The starting design is a 75-residue minibinder modelled against a HicB family protein from Kyrpidia spormannii, which it contacts mainly through its second and third helices.

Starting design: EKIYIYALEGKLIIVFYDDGDEIVFEFEVPSDSDLKNDEKYALELISDVIKSLEERGIRLTTRKYRKLLKLIFKV

Target: MRFLLSGYRFKVEYQQEDDGTFTGTLDAFDIAANAPTVEELKRELAKEAVEYANEYMEEFQLYFNVPNRKHHAPYVLNVLIQDDLAGVVGLLDA

Modelled complex:
């Protein structure tokens, strides 16, 4: 089976702060983080995406049946199918 | 308690063992086709699986969900 989920990737929007750190967001999940480098930022955003995906699955009928969150489902599944955090980082396009 | 998840003859099969009891769930996974790869169809299948498990008070671990998803998407 092909990955129909392969198109459910995250765009990372980020900016450098006055102190040299980076603040960024994932477009799909409304998740934000701050880190000293863009690479660390992506890792932190990926960790938060995994945490949200786990919450979503723990209460799937609640999350999936709320109109504001139903469209998150394919992103959640694409996060969960990854073998490790590096795989989830690979879904992030900065 | 033990949970086994596997695919057999175009079906997704989940077996739950609890205190000597065996509960078996079977779901049709359509043959490999463009319709089978429809995200809406796959999401509704997953929703139905989770609903059936919840009706019996069964919760899967993250690792078991990953295995379930890999069997449905055949990855």
């Amino acid at each position: 089976m092909r990955f129909l989920l392969s198109g459910y990737r995250f765009k990372v929007e980020y900016q450098q702060e006055d102190d040299g750190t980076f603040t960024g967001t994932l477009d799909a999940f409304d998740i934000a983080a701050n880190a000293p480098t863009v690479e660390e930022l992506k890792r932190e955003l990926a960790k938060e995406a995994v945490e949200y995906a786990n919450e979503y699955m723990e209460e799937f009928q609640l999350y999936f049946n709320v109109p504001n969150r139903k469209h998150h489902a394919p992103y959640v599944l694409n996060v969960l199918i990854q073998d490790d955090l590096a795989g989830v980082v690979g879904l992030l396009d900065a | 308690e033990k949970i086994y998840i596997y695919a057999l003859e175009g079906k997704l099969i989940i077996v739950f063992y609890d205190d000597g009891d065996e509960i078996v769930f079977e779901f049709e996974v359509p043959s490999d086709s463009d319709l089978k790869n429809d995200e809406k169809y796959a999401l509704e299948l997953i929703s139905d699986v989770i609903k059936s498990l919840e009706e019996r008070g069964i919760r899967l671990t993250t690792r078991k969900y990953r295995k379930l998803l890999k069997l449905i998407f055949k990855v």

Binder helix 2 lays L43, I46, S47 and I50 across a helical surface formed by target F60, Q61, F64, A73, P74 and L77, while binder E39 meets target L4 and Y8. Helix 3 rests Y65, L69 and F73 on target M57, L77, I81 and L5. Every structure and effect on binding described here comes from computational prediction, not measurement. Each variant is compared with the reference, the best design so far, and residues belong to the binder unless assigned to the target.

Here E to Q at position 39 is examined with L to S at position 69. Predicted binding is greatly diminished. In the reference, E39 lies against target L4 and Y8, and L69 against target L77 and I81. The variant cannot be placed reliably, so its contacts are unknown. Serine may cover the hydrophobic patch poorly, but either mutation could be responsible.

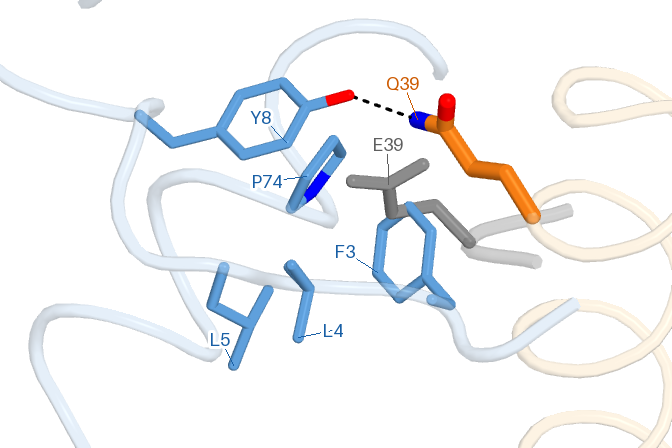
E to Q at position 39 near target L4 and Y8, with the old side chain gray, the new one orange and target residues blue. Dashes in these pictures mark polar contacts in a single prediction; the description keeps to bonds found in a majority of the models.

Combining S to N at position 47, I to S at position 50 and F to L at position 73 appears to improve modelled binding. N47 retains serine's contacts with target F60, Q61 and F64. S50 stays against target F60 and adds packing and a hydrogen bond to target Q61, whose amide may suit a polar neighbour. Position 73 shifts from target L5 to target L4 and I81. The contributions cannot be separated, and all three mutations are carried forward.

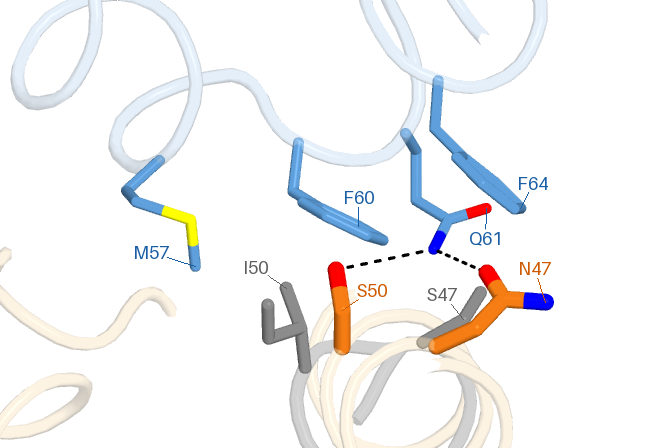
S to N at position 47 and I to S at position 50, with target F60, Q61 and F64.

Scoring of N to K at position 37 places it far above the reference in predicted binding. Both side chains, in helix 1, only graze target L4, so the contacts do not explain the gain. K37 is retained.

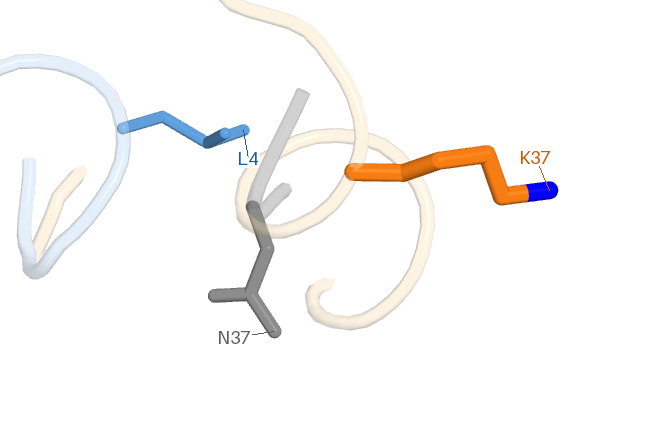
N to K at position 37 near target L4, with the old binder superimposed on the new pose.

Here A to L at position 42 is examined with K to Q at position 51. Computed binding is enhanced. Alanine makes no lasting contact, whereas L42 reaches from helix 2 to target L4, L5 and L77, plausibly filling space in this leucine cluster. Position 51 remains at the fringe of target Q61. L42 is thus the likelier contributor, though it is not tested alone, and both mutations join the reference.

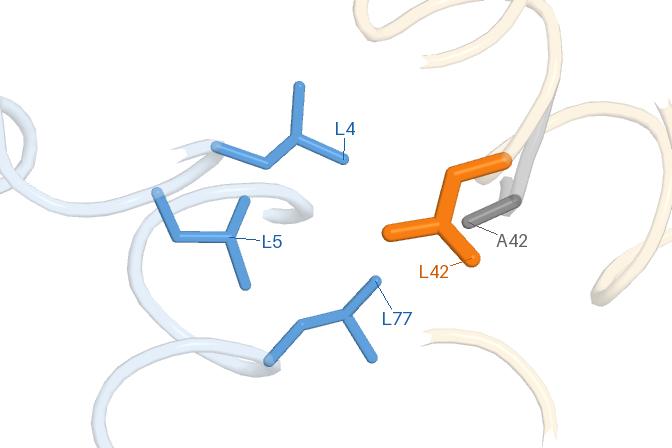
A to L at position 42, with target L4, L5 and L77.

Pairing D to S at position 32 with T to S at position 62 appears to have little effect on predicted binding. T62 rests on target N54, while S62 contacts and hydrogen bonds to target N54 and E58. Position 32 largely releases target M1, and L73 loses its backbone bond to that residue. Gains and losses may cancel, and the reference stands.

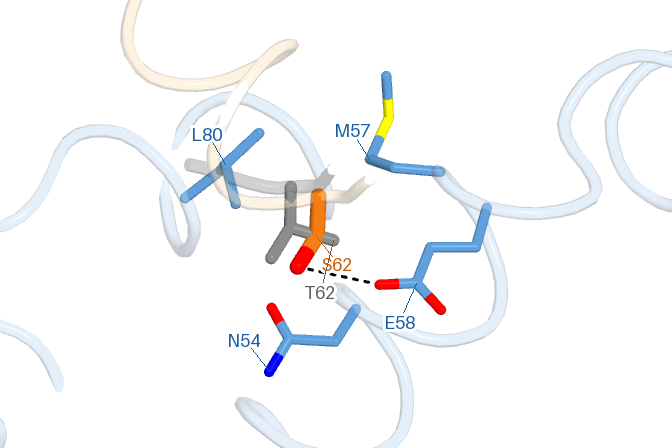
T to S at position 62, with target N54 and E58.

Scoring of E to M at position 39 with L to I at position 73 places predicted binding far below the reference. M39 spreads over target L4, L5, Y8 and P74 but loses glutamate's hydrogen bond to the tyrosine. I73 still touches target M1 but gives up its backbone bond there and its contact with target L4. D32, L35 and K36 of helix 1 also leave target M1. The added hydrophobic contact seemingly cannot offset these losses.

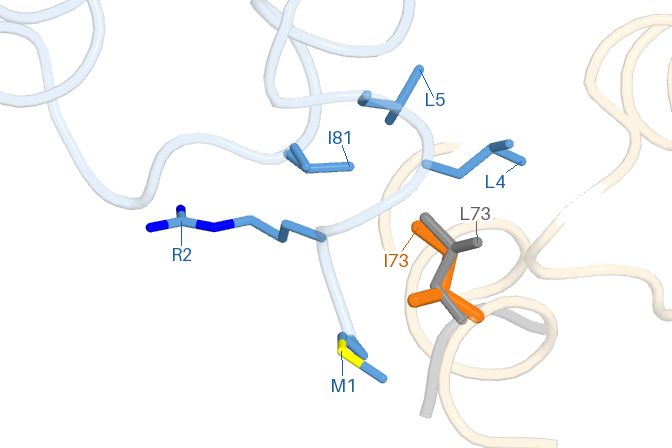
L to I at position 73, with target M1 and L4.

Here I to V at position 46 is examined with L to M at position 73. Modelled binding is sharply diminished. The shorter V46 still meets target F60, but M73 trades target M1 and L4 for target I81, and helix 1 again releases target M1. This suggests a disturbed fit around the target's N-terminus.

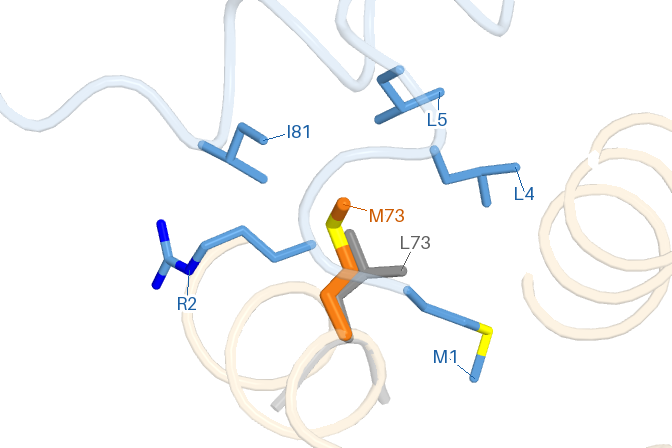
L to M at position 73, with target M1, L4 and I81.

Introducing L to N at position 35 and R to L at position 59 appears to impair predicted binding severely. L35 lies against target M1, whereas the polar N35 merely brushes target L4. In the loop before helix 3, uncharged L59 cannot keep arginine's salt bridge to target E59. Either loss may matter, and neither mutation is kept.

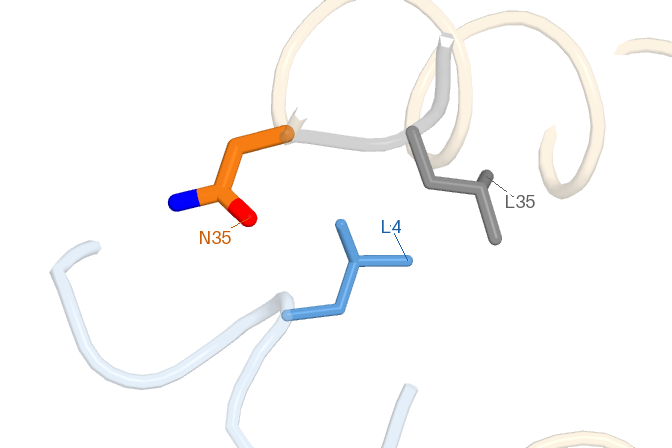
L to N at position 35 near target L4, with the old binder superimposed on the new pose.

Scoring of I to V at position 58 with T to A at position 62 places computed binding above the reference. Position 58 has no persistent target contact in either form. A62 keeps threonine's contact with target N54 and adds packing and a hydrogen bond from its own backbone to target E58, while R59 gains a bond to that residue's backbone. A smaller side chain may let helix 3 approach more closely, although its effect is not isolated. Both mutations are carried forward.

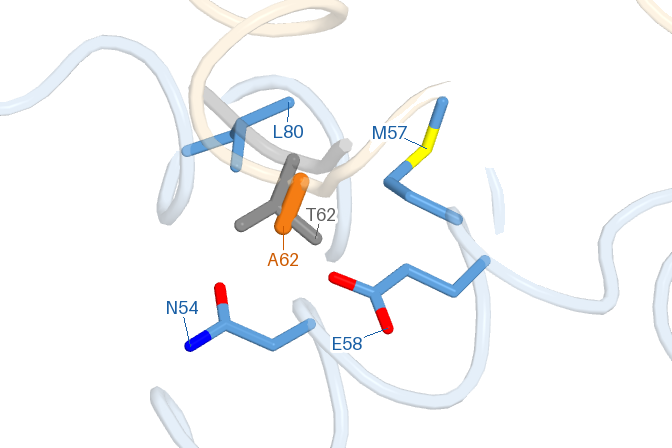
T to A at position 62, with target N54 and E58.

Here R to K at position 59 is examined with T to S at position 61. Predicted binding is essentially unaffected. Lysine loses the bond to the backbone of target E58 but preserves the salt bridge to target E59, suggesting that positive charge suffices. Position 61 only skims target E58 in either form. The reference is unchanged.

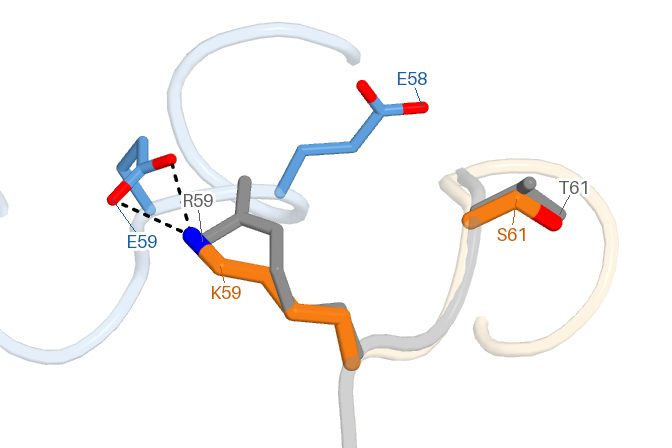
R to K at position 59 and T to S at position 61, with target E58 and E59.

Together, D to E at position 34, L to I at position 35 and T to S at position 61 appear to impair modelled binding. Positions 34 and 61 make little or no target contact before or after. Position 35 moves from target M1 to target L4, K36 also leaves target M1, and V75 leaves target R2. Isoleucine, which branches nearer the backbone, may fit less well here.

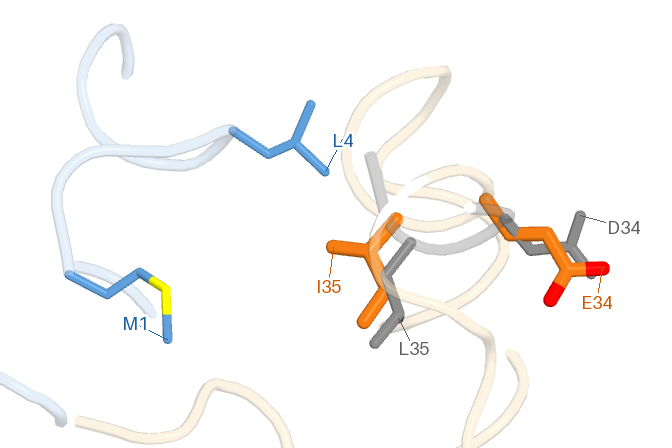
L to I at position 35 and D to E at position 34, with target M1 and L4.

Scoring of D to S at position 38 with L to V at position 43 places predicted binding about level with the reference. Position 38 gains only a glancing contact with target L4. V43 keeps target A73 and exchanges target L77 for target F64, while I46 takes up the vacated leucine. Hydrophobic coverage seems merely redistributed, and neither mutation is adopted.

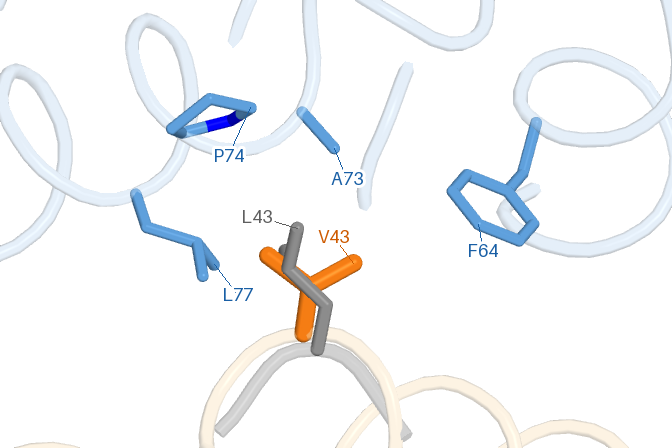
L to V at position 43, with target F64, A73 and L77.

Here E to K at position 22 is examined with K to L at position 70. Computed binding is largely unaffected. Position 22, on a strand, stays out of contact. L70 replaces a salt bridge to target D83 with packing against target I81, possibly an even trade. The reference stands.

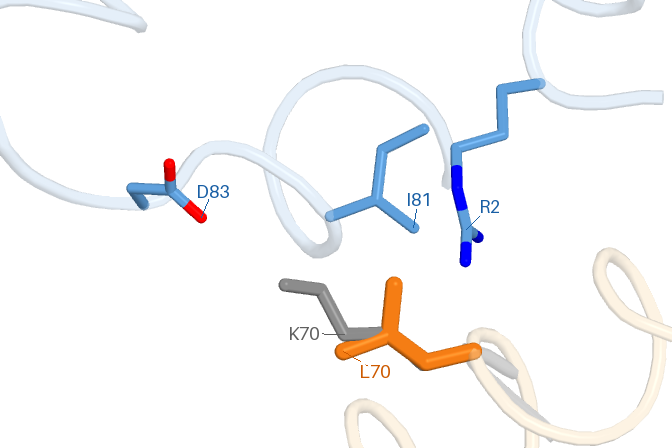
K to L at position 70, with target I81 and D83.

The single mutation E to A at position 39 appears to impair predicted binding. Alanine touches target L5 and Y8 and forms a backbone-to-backbone bond with target F3, but the hydrogen bond to target Y8 disappears, as do the helix 1 contacts with target M1. Glutamate may help hold the target's N-terminal segment in place, consistent with the poorer variants containing Q39 or M39.

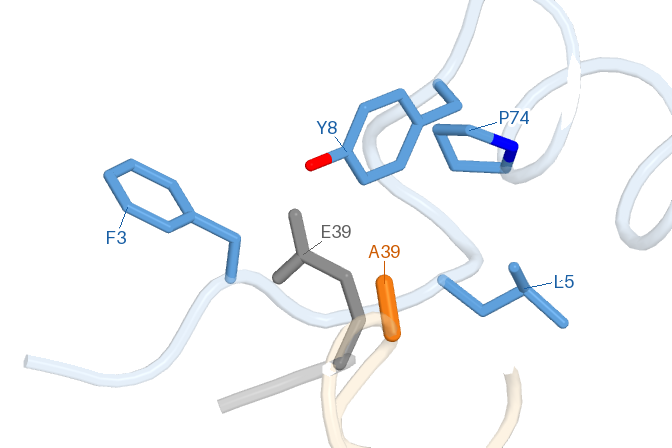
E to A at position 39, with target F3, L5 and Y8.

Scoring of T to S at position 61 alone places modelled binding roughly level with the reference. Both residues barely reach target E58, so threonine's methyl group probably contributes little. T61 remains.

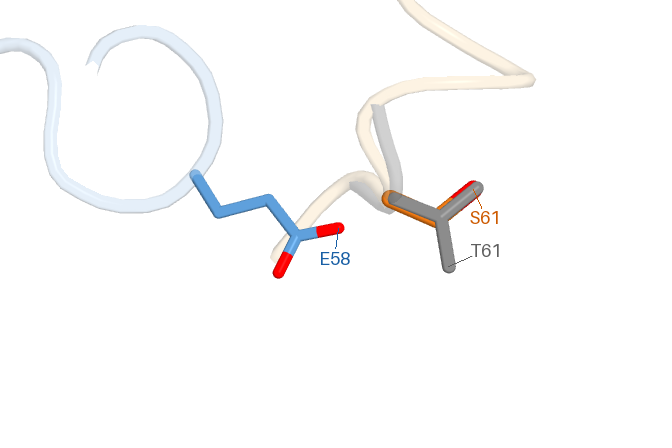
T to S at position 61, with target E58.

Here K to E at position 40 is examined with L to M at position 73. Predicted binding is greatly diminished. Neither residue at position 40 engages the target, though the charge reversal could act indirectly. M73 leaves target M1 for target F3 and I81, and helix 1 also loses target M1. The resemblance to the earlier M73 variant implicates methionine without isolating it.

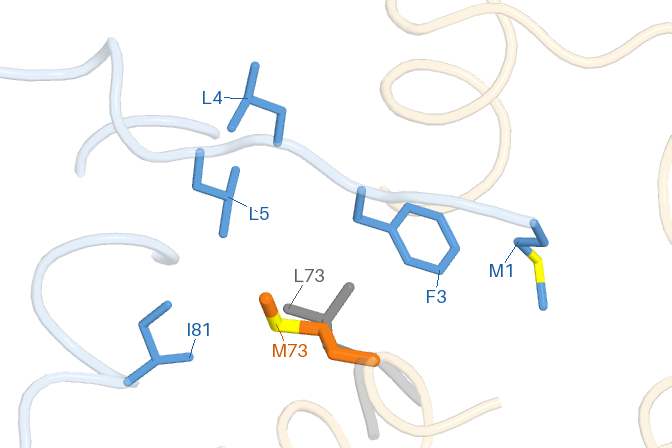
L to M at position 73, with target M1, F3 and I81.

Combining N to S at position 47, S to I at position 50 and A to V at position 62 appears to impair computed binding strongly. S47 keeps its bonds to target Q61 but leaves target F60 and F64. I50 and V62 both gain contact with target M57 while losing hydrogen bonds to target Q61 and E58, respectively. Larger nonpolar side chains may suit this polar edge poorly.

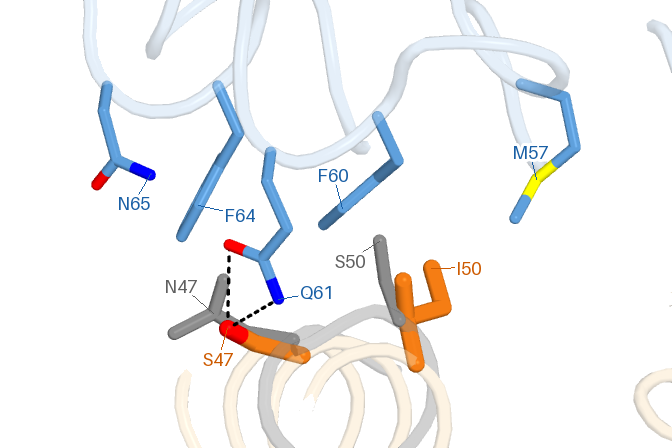
N to S at position 47 and S to I at position 50, with target M57, F60, Q61 and F64.

Scoring of L to M at position 43 with L to F at position 60 places predicted binding below the reference. M43 keeps target A73 and L77 and adds target F64 and P74, position 60 remains marginal beside target E58, and S50 loses packing against target Q61. These contacts do not clearly explain the decline.

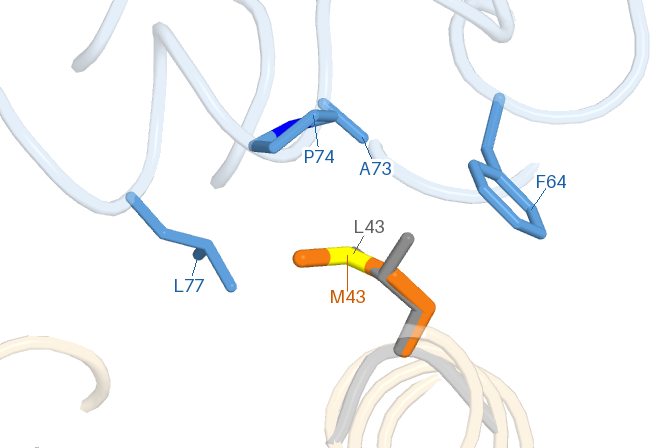
L to M at position 43, with target F64, A73, P74 and L77.

The best design overall carries K37, L42, N47, S50, Q51, V58, A62 and L73. Its interface is modelled with confidence, and its predicted binding is far better than that of the starting design.

Final design: EKIYIYALEGKLIIVFYDDGDEIVFEFEVPSDSDLKKDEKYLLELINDVSQSLEERGVRLTARKYRKLLKLILKV

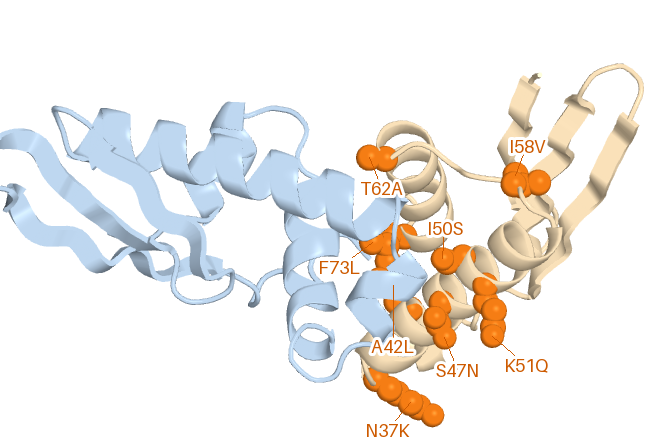
The final complex, with the target pale blue, the binder pale orange and side chains that differ from the start as orange spheres.

The predictions favor a hydrophobic centre, with L42, L43, I46, Y65 and L69 covering target L4, L5, M57, F60, A73, L77 and I81. At the target's N-terminus they favor L35 and L73 against target M1 and a glutamate at position 39 bonded to target Y8. K37 is strongly preferred to asparagine, for reasons the contacts leave open. Along the polar edge, the favored combination is N47 and S50 at target Q61, a small residue at position 62, and a positive charge at position 59 facing target E59, while positions 61 and 70 tolerate the substitutions tried. Although most mutations are assessed only in combination, the predictions argue against replacing E39, shifting helix 1 and L73 off target M1, making position 69 small and polar, or trading hydrogen bonds at the edge for hydrophobic bulk.